Engineer: The target is the CarD-like/TRCF RNAP-interacting domain-containing protein from Chloroflexota. Here are the two sequences.

Target: MEFKTGDWVVHCVHGLGQVQALEERVMDKRSVLYYAVQLADLTIWVPANEDGKNRLRRPTDETGFQELLATLAKPAEPLPADRRQRSLQLLDLMKDGSSESLCRVVRDLRAYRQTRTWNEYDHELLRRAQKLLVGEWSFIRSLSLVEAEAELNGSLAPRMG
Starting binder, 74 residues: NSEEEEEELEELGEFAKEFLNSYLKENGIDKFSVKEIMVSDDGRYLTIVIRKNPSATEEEHEELFPIFLAALRR

Predicted structure:
């Protein structure tokens, strides 16, 4: 997938940004193209090759957003009680980084938070996934971050007694 | 195995981040800081994330990347 100046993109770790430039850099006698992606207070230089492009995606479109709403509305799927298994499963979804994967992480960890095996690692993973998803949600819906977070929360499956 | 290789790449990225931030401090460059460096799976490419002070000029920003690459090659 190739991007151009002006394109909005989502970085799998840092979230929503906009391509400001495609810059050629000479490294060790060879030329490497880089995307210069601008976030609010961050600039990310991402190599325009297969590895760098795997860290970037386009924002979810309207059709995809409707699928995200459907995913959030479904009952949460159980997560392994074993700490290692749970972490590996969730990290795979975070590496995938699609908005669908992020929705599954948020949905399932929110439900898991009620269990006695919830730990600091789960908390941090939820925080990361929610931040990324809310940021993209804010963009898709043209909402403030507070409004986007409220809308996301309202889209999750109903309270489980 | 690939899990150990991924941890090694992450550690390398953290080392490079600390190195570049120390380099910036030693050279009196205070309008930028390195937030993260991510090393490609083959170890040949870097993704560089910087935080920029709003007062930094476009010229200062453009000069930073080549300096980082040269410093890291040592």
């Amino acid at each position: 997938m190739e991007f151009k100046t002006g394109d909005w993109v989502v970085h799998c770790v840092h979230g929503l940004g906009q391509v400001q430039a495609l810059e050629e850099r000479v490294m060790d006698k060879r030329s490497v193209l880089y995307y210069a992606v601008q976030l609010a207070d961050l600039t990310i230089w991402v190599p325009a090759n297969e590895d760098g492009k795997n860290r970037l995606r386009r924002p979810t479109d309207e059709t995809g957003f409707q699928e995200l709403l459907a995913t959030l509305a479904k009952p949460a799927e159980p997560l392994p009680a074993d700490r290692r298994q749970r972490s590996l499963q969730l990290l795979d979804l975070m590496k995938d980084g699609s908005s669908e994967s992020l929705c599954r992480v948020v949905r399932d960890l929110r439900a898991y938070r009620q269990t006695r095996t919830w730990n600091e690692y789960d908390h941090e993973l939820l925080r990361r996934a929610q931040k990324l998803l809310v940021g993209e949600w804010s963009f898709i819906r043209s909402l403030s971050l507070v409004e986007a977070e409220a809308e996301l929360n309202g889209s999750l499956a109903p309270r489980m007694g | 195995n690939s899990e150990e290789e991924e941890e090694e790449l992450e550690e390398l990225g953290e080392f490079a981040k600390e190195f570049l931030n120390s380099y910036l401090k030693e050279n009196g460059i205070d309008k930028f800081s390195v937030k993260e460096i991510m090393v490609s799976d083959d170890g040949r490419y870097l993704t560089i994330v910087i935080r920029k002070n709003p007062s930094a000029t476009e010229e200062e920003h453009e000069e930073l990347f080549p300096i980082f690459l040269a410093a890291l090659r040592r």

Both the structures and the direction of each binding change come from computation; no measurement has confirmed them. The first step pairs Y to K at position 45, in a loop, with L to K at position 64, in helix 2. What happens?

Analyst: The pair is predicted to bind far worse, so the working design stays as it is. Y45 packs on the target's R30, V32 and P47 and hydrogen-bonds to R30, while L64 packs on the target's W45. With both lysines in, the model no longer settles on a reliable placement. A likely reason is that L64's oily contact gives way to a charge, though the pair can't be separated.

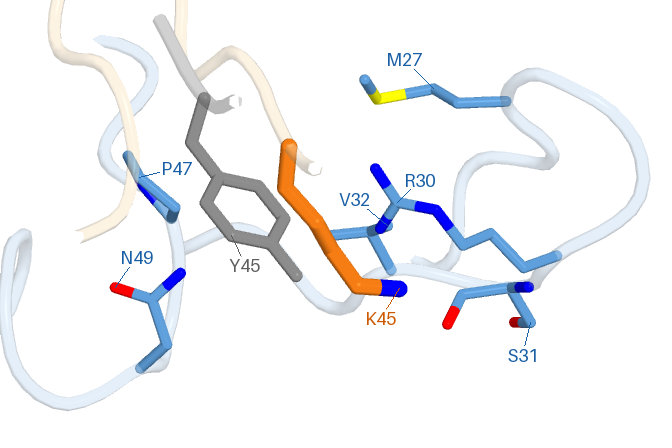
Y45K, with the old side chain in gray, the new one in orange and target residues including R30, V32 and P47 in blue, laid onto the earlier design's pose. In every panel, a dashed line is a polar contact in that particular model; the description keeps to bonds found in a majority of the models.

Engineer: Next, E to Y at position 36, in strand 1, with F to K at position 65, in helix 2?

Analyst: Predicted to be severely damaging, and neither edit is kept. E36 hydrogen-bonds to the target's H14. F65 packs on the target's R25, Y34 and W45. Again the variant has no dependable pose. Lysine lacks the aromatic ring that F65 lays against this patch, and its positive charge probably sits poorly near R25.

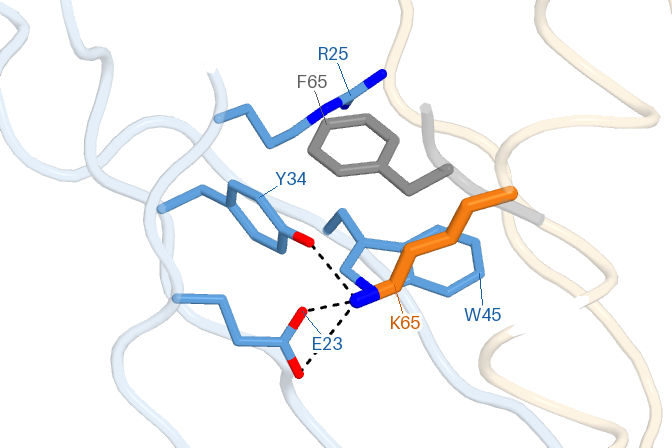
F65K beside the target's E23, R25, Y34 and W45.

Engineer: Now R to K at position 44, in the loop, and I to A at position 50, in strand 2.

Analyst: This step scores above the working design, and both edits are carried forward. R44 sits close to the target's R30, a like charge; K44 makes no steady contact. A50 keeps the backbone hydrogen bonding with T43 and the packing on W45, but gives up I50's packing on T43. Elsewhere, M38 now packs on N54 and L69 on R25. Relief of the repulsion at R30 may contribute, but the two edits came together.

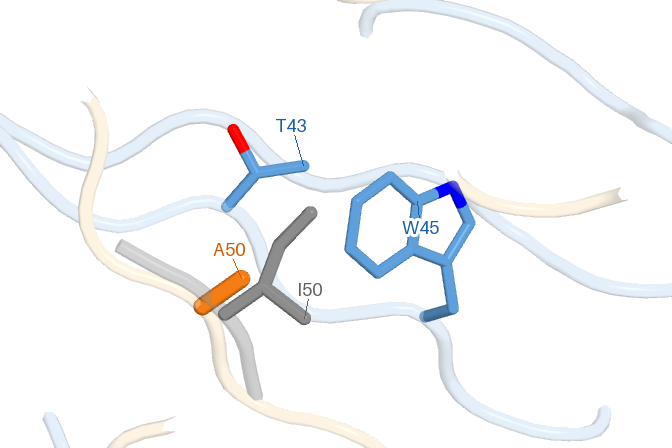
I50A beside the target's T43 and W45.

Engineer: K to L at position 35, in strand 1, plus R to Y at position 51, in strand 2?

Analyst: A predicted loss, so K35 and R51 stay. L35 still packs on the target's L42, as K35 does. R51 forms a salt bridge with the target's D41 and packs on L42; Y51 only packs on D41. Nearby, H61 trades its hydrogen bond to T43 for packing on W45, and M38 loses N54. The missing positive charge opposite D41 is the likeliest cause.

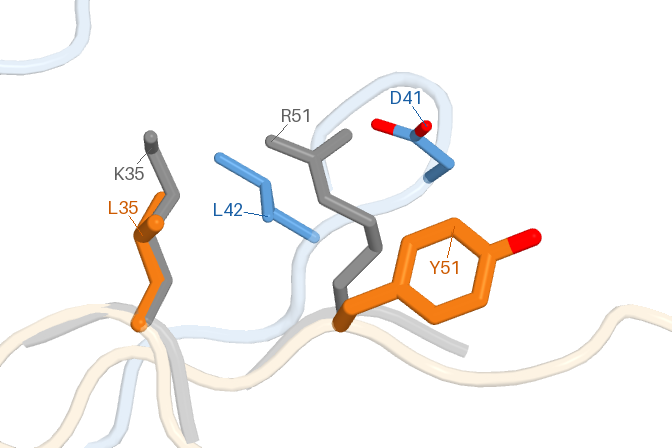
K35L and R51Y beside the target's D41 and L42.

Engineer: One edit alone this time: A to L at position 71, in helix 2.

Analyst: It is predicted to bind far worse, and A71 remains. Neither A71 nor L71 has a steady contact with the target, so the harm is indirect. H61 loses its hydrogen bond and packing at T43, gaining some packing on W45, and L64 comes off W45. The extra bulk may disturb how helix 2 sits.

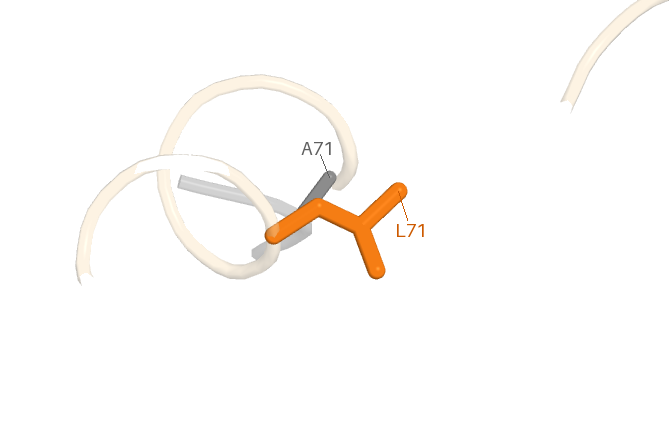
A71L, with no target residue close enough to be drawn.

Engineer: L to W at position 46, in strand 2, with E to Q at position 58, in helix 2?

Analyst: Worse, by prediction, and not adopted. L46 offers a backbone hydrogen bond to the target's Y34. W46 loses it and only grazes Y34, W45 and P47. E58 has a marginal touch on Q20, which Q58 lacks. H61 again swaps its T43 hydrogen bond for packing on W45. Perhaps the large ring finds too little surface to cover, but the contacts don't settle it.

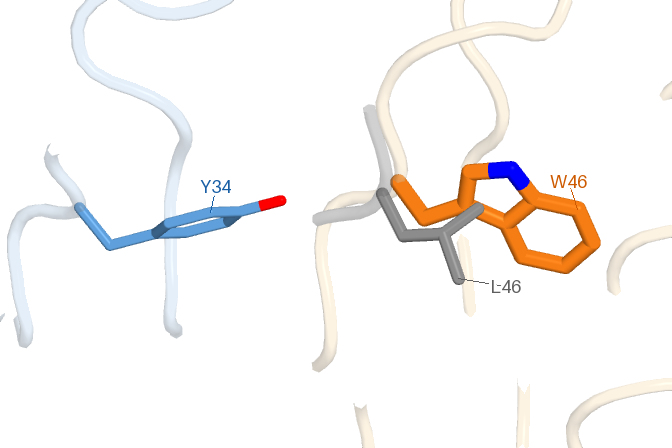
L46W beside the target's Y34.

Engineer: What about K to R at position 52, in strand 2, and R to N at position 73, near the end of helix 2?

Analyst: A predicted gain, and both edits join the working design. R52 keeps K52's backbone hydrogen bonding with the target's D41, and the positive charge too. R73's side chain hydrogen-bonds to the backbone of V26; N73 has no steady contact. On paper a contact is lost, so the contacts don't explain the improvement.

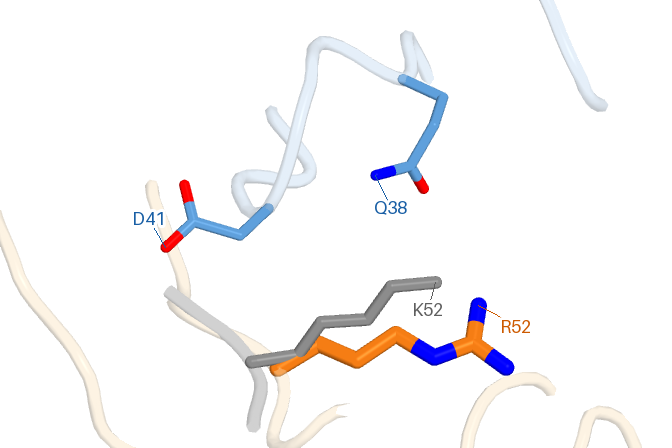
K52R beside the target's Q38 and D41.

Engineer: L to I at position 69, also in helix 2. The two are the same size.

Analyst: The edit is predicted to be advantageous, and I69 is carried forward. It packs on the target's R25, just as L69 does. The visible change is next door: N73's side chain now hydrogen-bonds to the backbone of V26 and D28. L46 loses its backbone hydrogen bond to Y34, evidently at no great cost. The altered side-chain shape may let N73 settle, though that is only an inference.

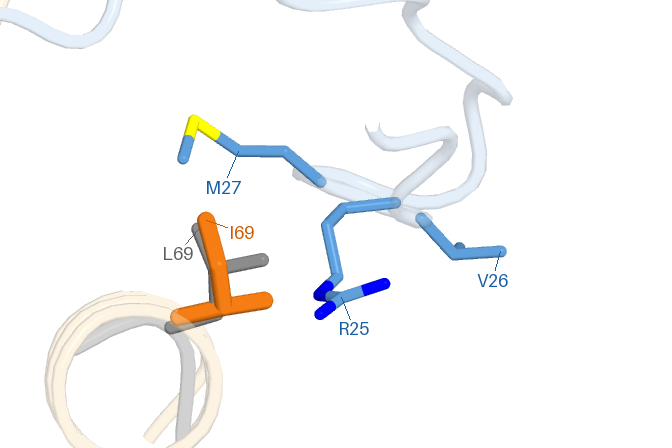
L69I beside the target's R25, V26 and M27.

Engineer: M to T at position 38, in strand 1, with I to L at position 48, in strand 2?

Analyst: This scores below the working design, so M38 and I48 stay. M38 packs on the target's H11 and N54, whereas T38 just brushes R55. L48 keeps the backbone hydrogen bonding with W45 but not I48's packing on it. L46 gains contacts with M27 and Y34, which don't compensate. Threonine is shorter and more polar than methionine, so it probably covers less here.

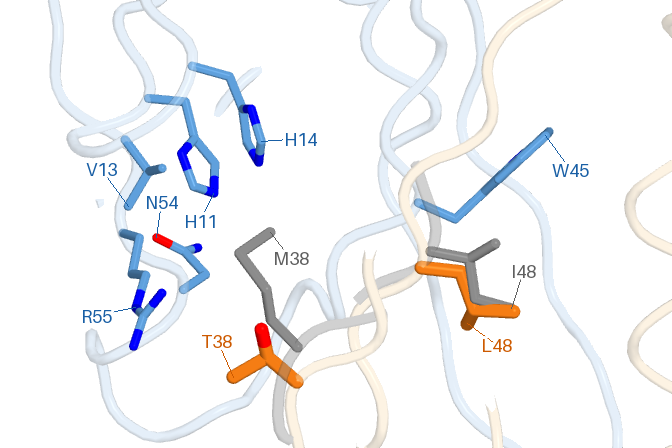
M38T and I48L beside the target's H11, W45, N54 and R55.

Engineer: Position 65 again, F to H, with nothing else changed.

Analyst: Predicted to be highly damaging, and F65 is retained. F65 packs on the target's E23, R25, Y34 and W45; H65 lightly touches R25 alone. K44's backbone hydrogen bond to R30, R51's packing on D41 and N73's hydrogen bond to V26 also go. Histidine is a ring too, but a smaller and more polar one, which seems not to be enough.

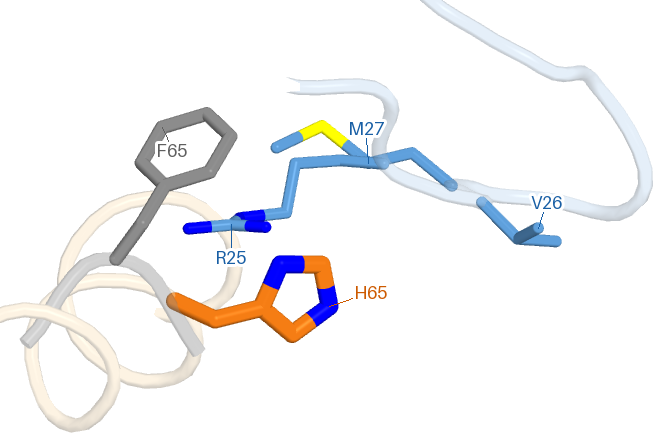
F65H beside the target's R25, V26 and M27, with the old binder laid onto the new pose.

Engineer: And a gentle change at position 64, L to V?

Analyst: It is predicted to bind far worse, despite being gentle, and L64 stays. V64 still packs on the target's W45, while M38 loses its packing on N54. Valine is smaller, so it may fill the space against W45 less well. The listed contacts alone wouldn't suggest so large a drop.

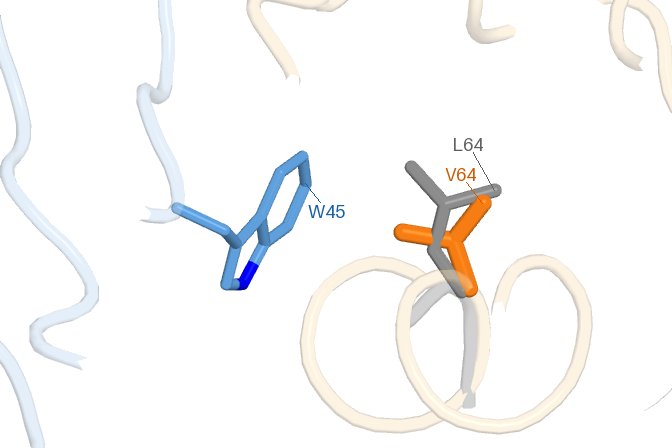
L64V beside the target's W45.

Engineer: N to L at position 1, the loose start of the chain, with E to Q at position 58?

Analyst: The pair is predicted to be tolerated, with no clear difference either way, so the working design is left unchanged. None of these side chains, old or new, has a steady contact with the target. That fits a neutral result.

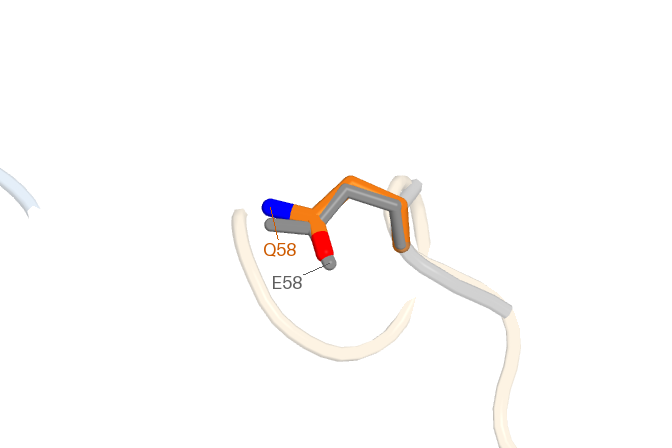
E58Q, with no target residue close enough to be drawn.

Engineer: V to Q at position 49, in strand 2, and H to N at position 61, in helix 2.

Analyst: A large predicted loss; both original residues remain. V49 packs on the target's H14, L42 and I44. Q49 keeps all three and adds a hydrogen bond to H14. N61, however, loses H61's hydrogen bond and packing at T43. K35, E36 and M38 lose contacts with L42, H14 and N54, while Y45 and L46 gain hydrogen bonds to R30 and Y34. A polar side chain against L42 and I44 may be costly, but H61N could matter as much.

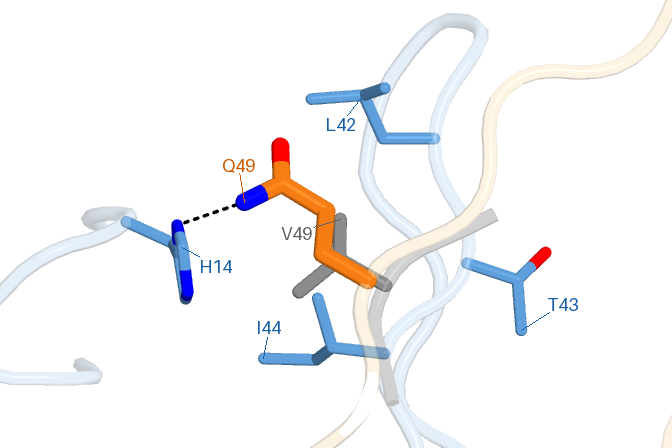
V49Q beside the target's H14, L42, T43 and I44.

Engineer: E to D at position 3, in helix 1, with D to Y at the binder's own position 41, in a loop?

Analyst: Predicted to bind far worse, and neither is taken up. E3 forms a salt bridge with the target's R84, and the binder's D41 lightly touches K53. The variant gives no trustworthy pose. Aspartate keeps the charge but is shorter, so it may not reach R84 as well; the tyrosine could equally be to blame.

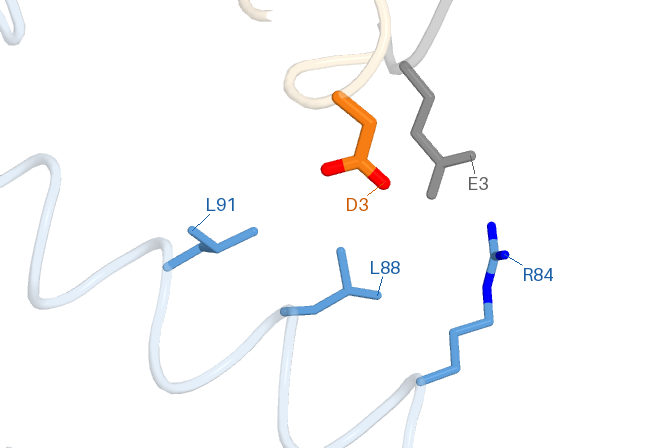
E3D near the target's R84, L88 and L91, laid onto the earlier design's pose.

Engineer: Y to M at position 45, with H to Q at position 61?

Analyst: The predictions put this below the working design, which keeps Y45 and H61. Y45 now packs on the target's V32, P47 and N49 and hydrogen-bonds to N49. M45 holds only the packing on P47 and N49. Q61 keeps H61's contacts with T43 and adds a hydrogen bond to Q38. L46 regains its bond to Y34, but K44 loses R30 and R51 its packing on D41. Methionine can't replace tyrosine's hydroxyl, a plausible part of the loss.

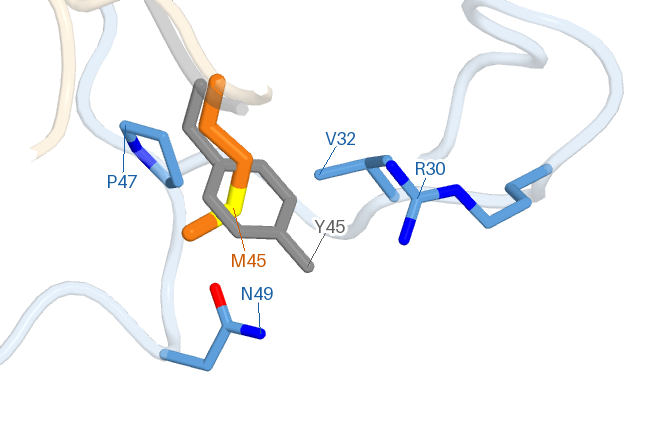
Y45M beside the target's R30, V32, P47 and N49.

Engineer: V to I at position 49, and R to Y at position 51 once more.

Analyst: Another predicted loss, with both edits set aside. I49 packs on the same H14, L42 and I44 as V49. Y51 keeps L42 but loses the packing on the target's D41 and the salt bridge with it. M38 shifts from N54 to R55, and L46 gains M27. As before, losing the positive charge opposite D41 is the probable reason, though V49I isn't tested alone.

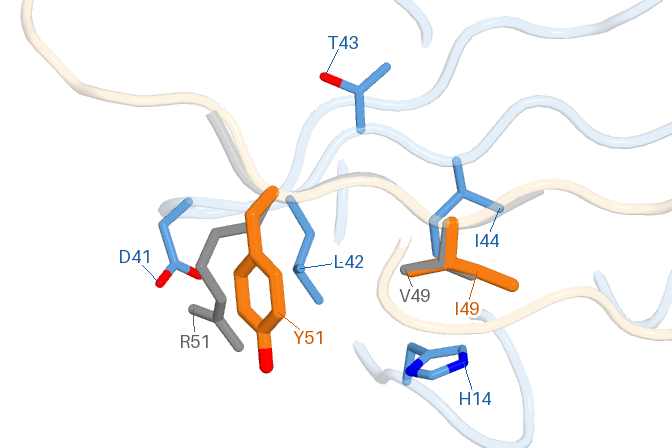
V49I and R51Y beside the target's H14, D41, L42 and I44.

Engineer: Y to H at position 45, with P to D at position 66, in helix 2?

Analyst: It is predicted to bind worse, so Y45 and P66 stay. H45 packs only on the target's P47, losing V32 and both contacts with N49. D66 gains a salt bridge with R25, where P66 has only a faint touch. H61 and N73 pick up packing on W45 and M27, but K44 loses its backbone bond to R30. Histidine's smaller reach may outweigh the new charge pair.

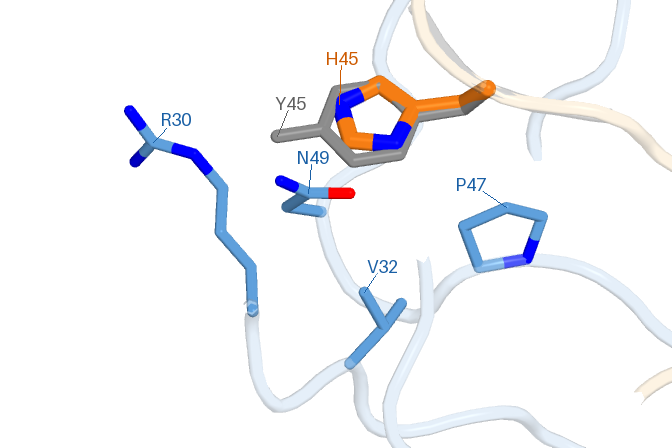
Y45H beside the target's R30, V32, P47 and N49.

Engineer: Which design ends up best?

Analyst: The one carrying R44K, I50A, K52R, L69I and R73N. It is predicted to bind far better than the start, with a confidently modelled interface.

Final binder: NSEEEEEELEELGEFAKEFLNSYLKENGIDKFSVKEIMVSDDGKYLTIVARRNPSATEEEHEELFPIFIAALNR

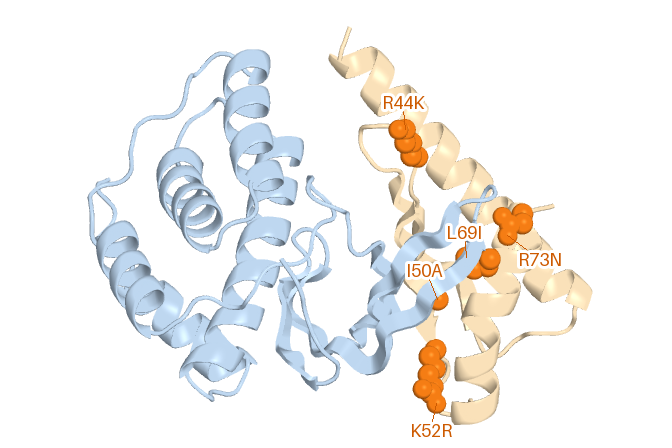
The whole final complex, target in pale blue and binder in pale orange, with the side chains that differ from the start as orange spheres.

Engineer: So what does this target want from a binder?

Analyst: The predictions favor an oily, aromatic face on helix 2 against the target's W45. Position 65 needs phenylalanine: histidine alone fails badly, and lysine fails in a pair. Position 64 needs leucine, since even valine alone is costly. Position 71 should stay small, although it touches nothing.

On the strands, keep a positive charge at 51 to meet the target's D41; both steps with tyrosine there lose, each alongside another edit. Valine at 49 and methionine at 38 look worth keeping, with less certainty. Alanine at 50 sits well in the best design. In the loop, tyrosine at 45 outdoes lysine, methionine and histidine, though always in paired tests. At the edge, glutamate at 3 suits R84, again with a paired edit clouding the case.

Avoid lysine in the W45 patch and added bulk on helix 2 at 71. Don't judge by contact lists alone: some gains come without new contacts, and some new hydrogen bonds or salt bridges accompany losses.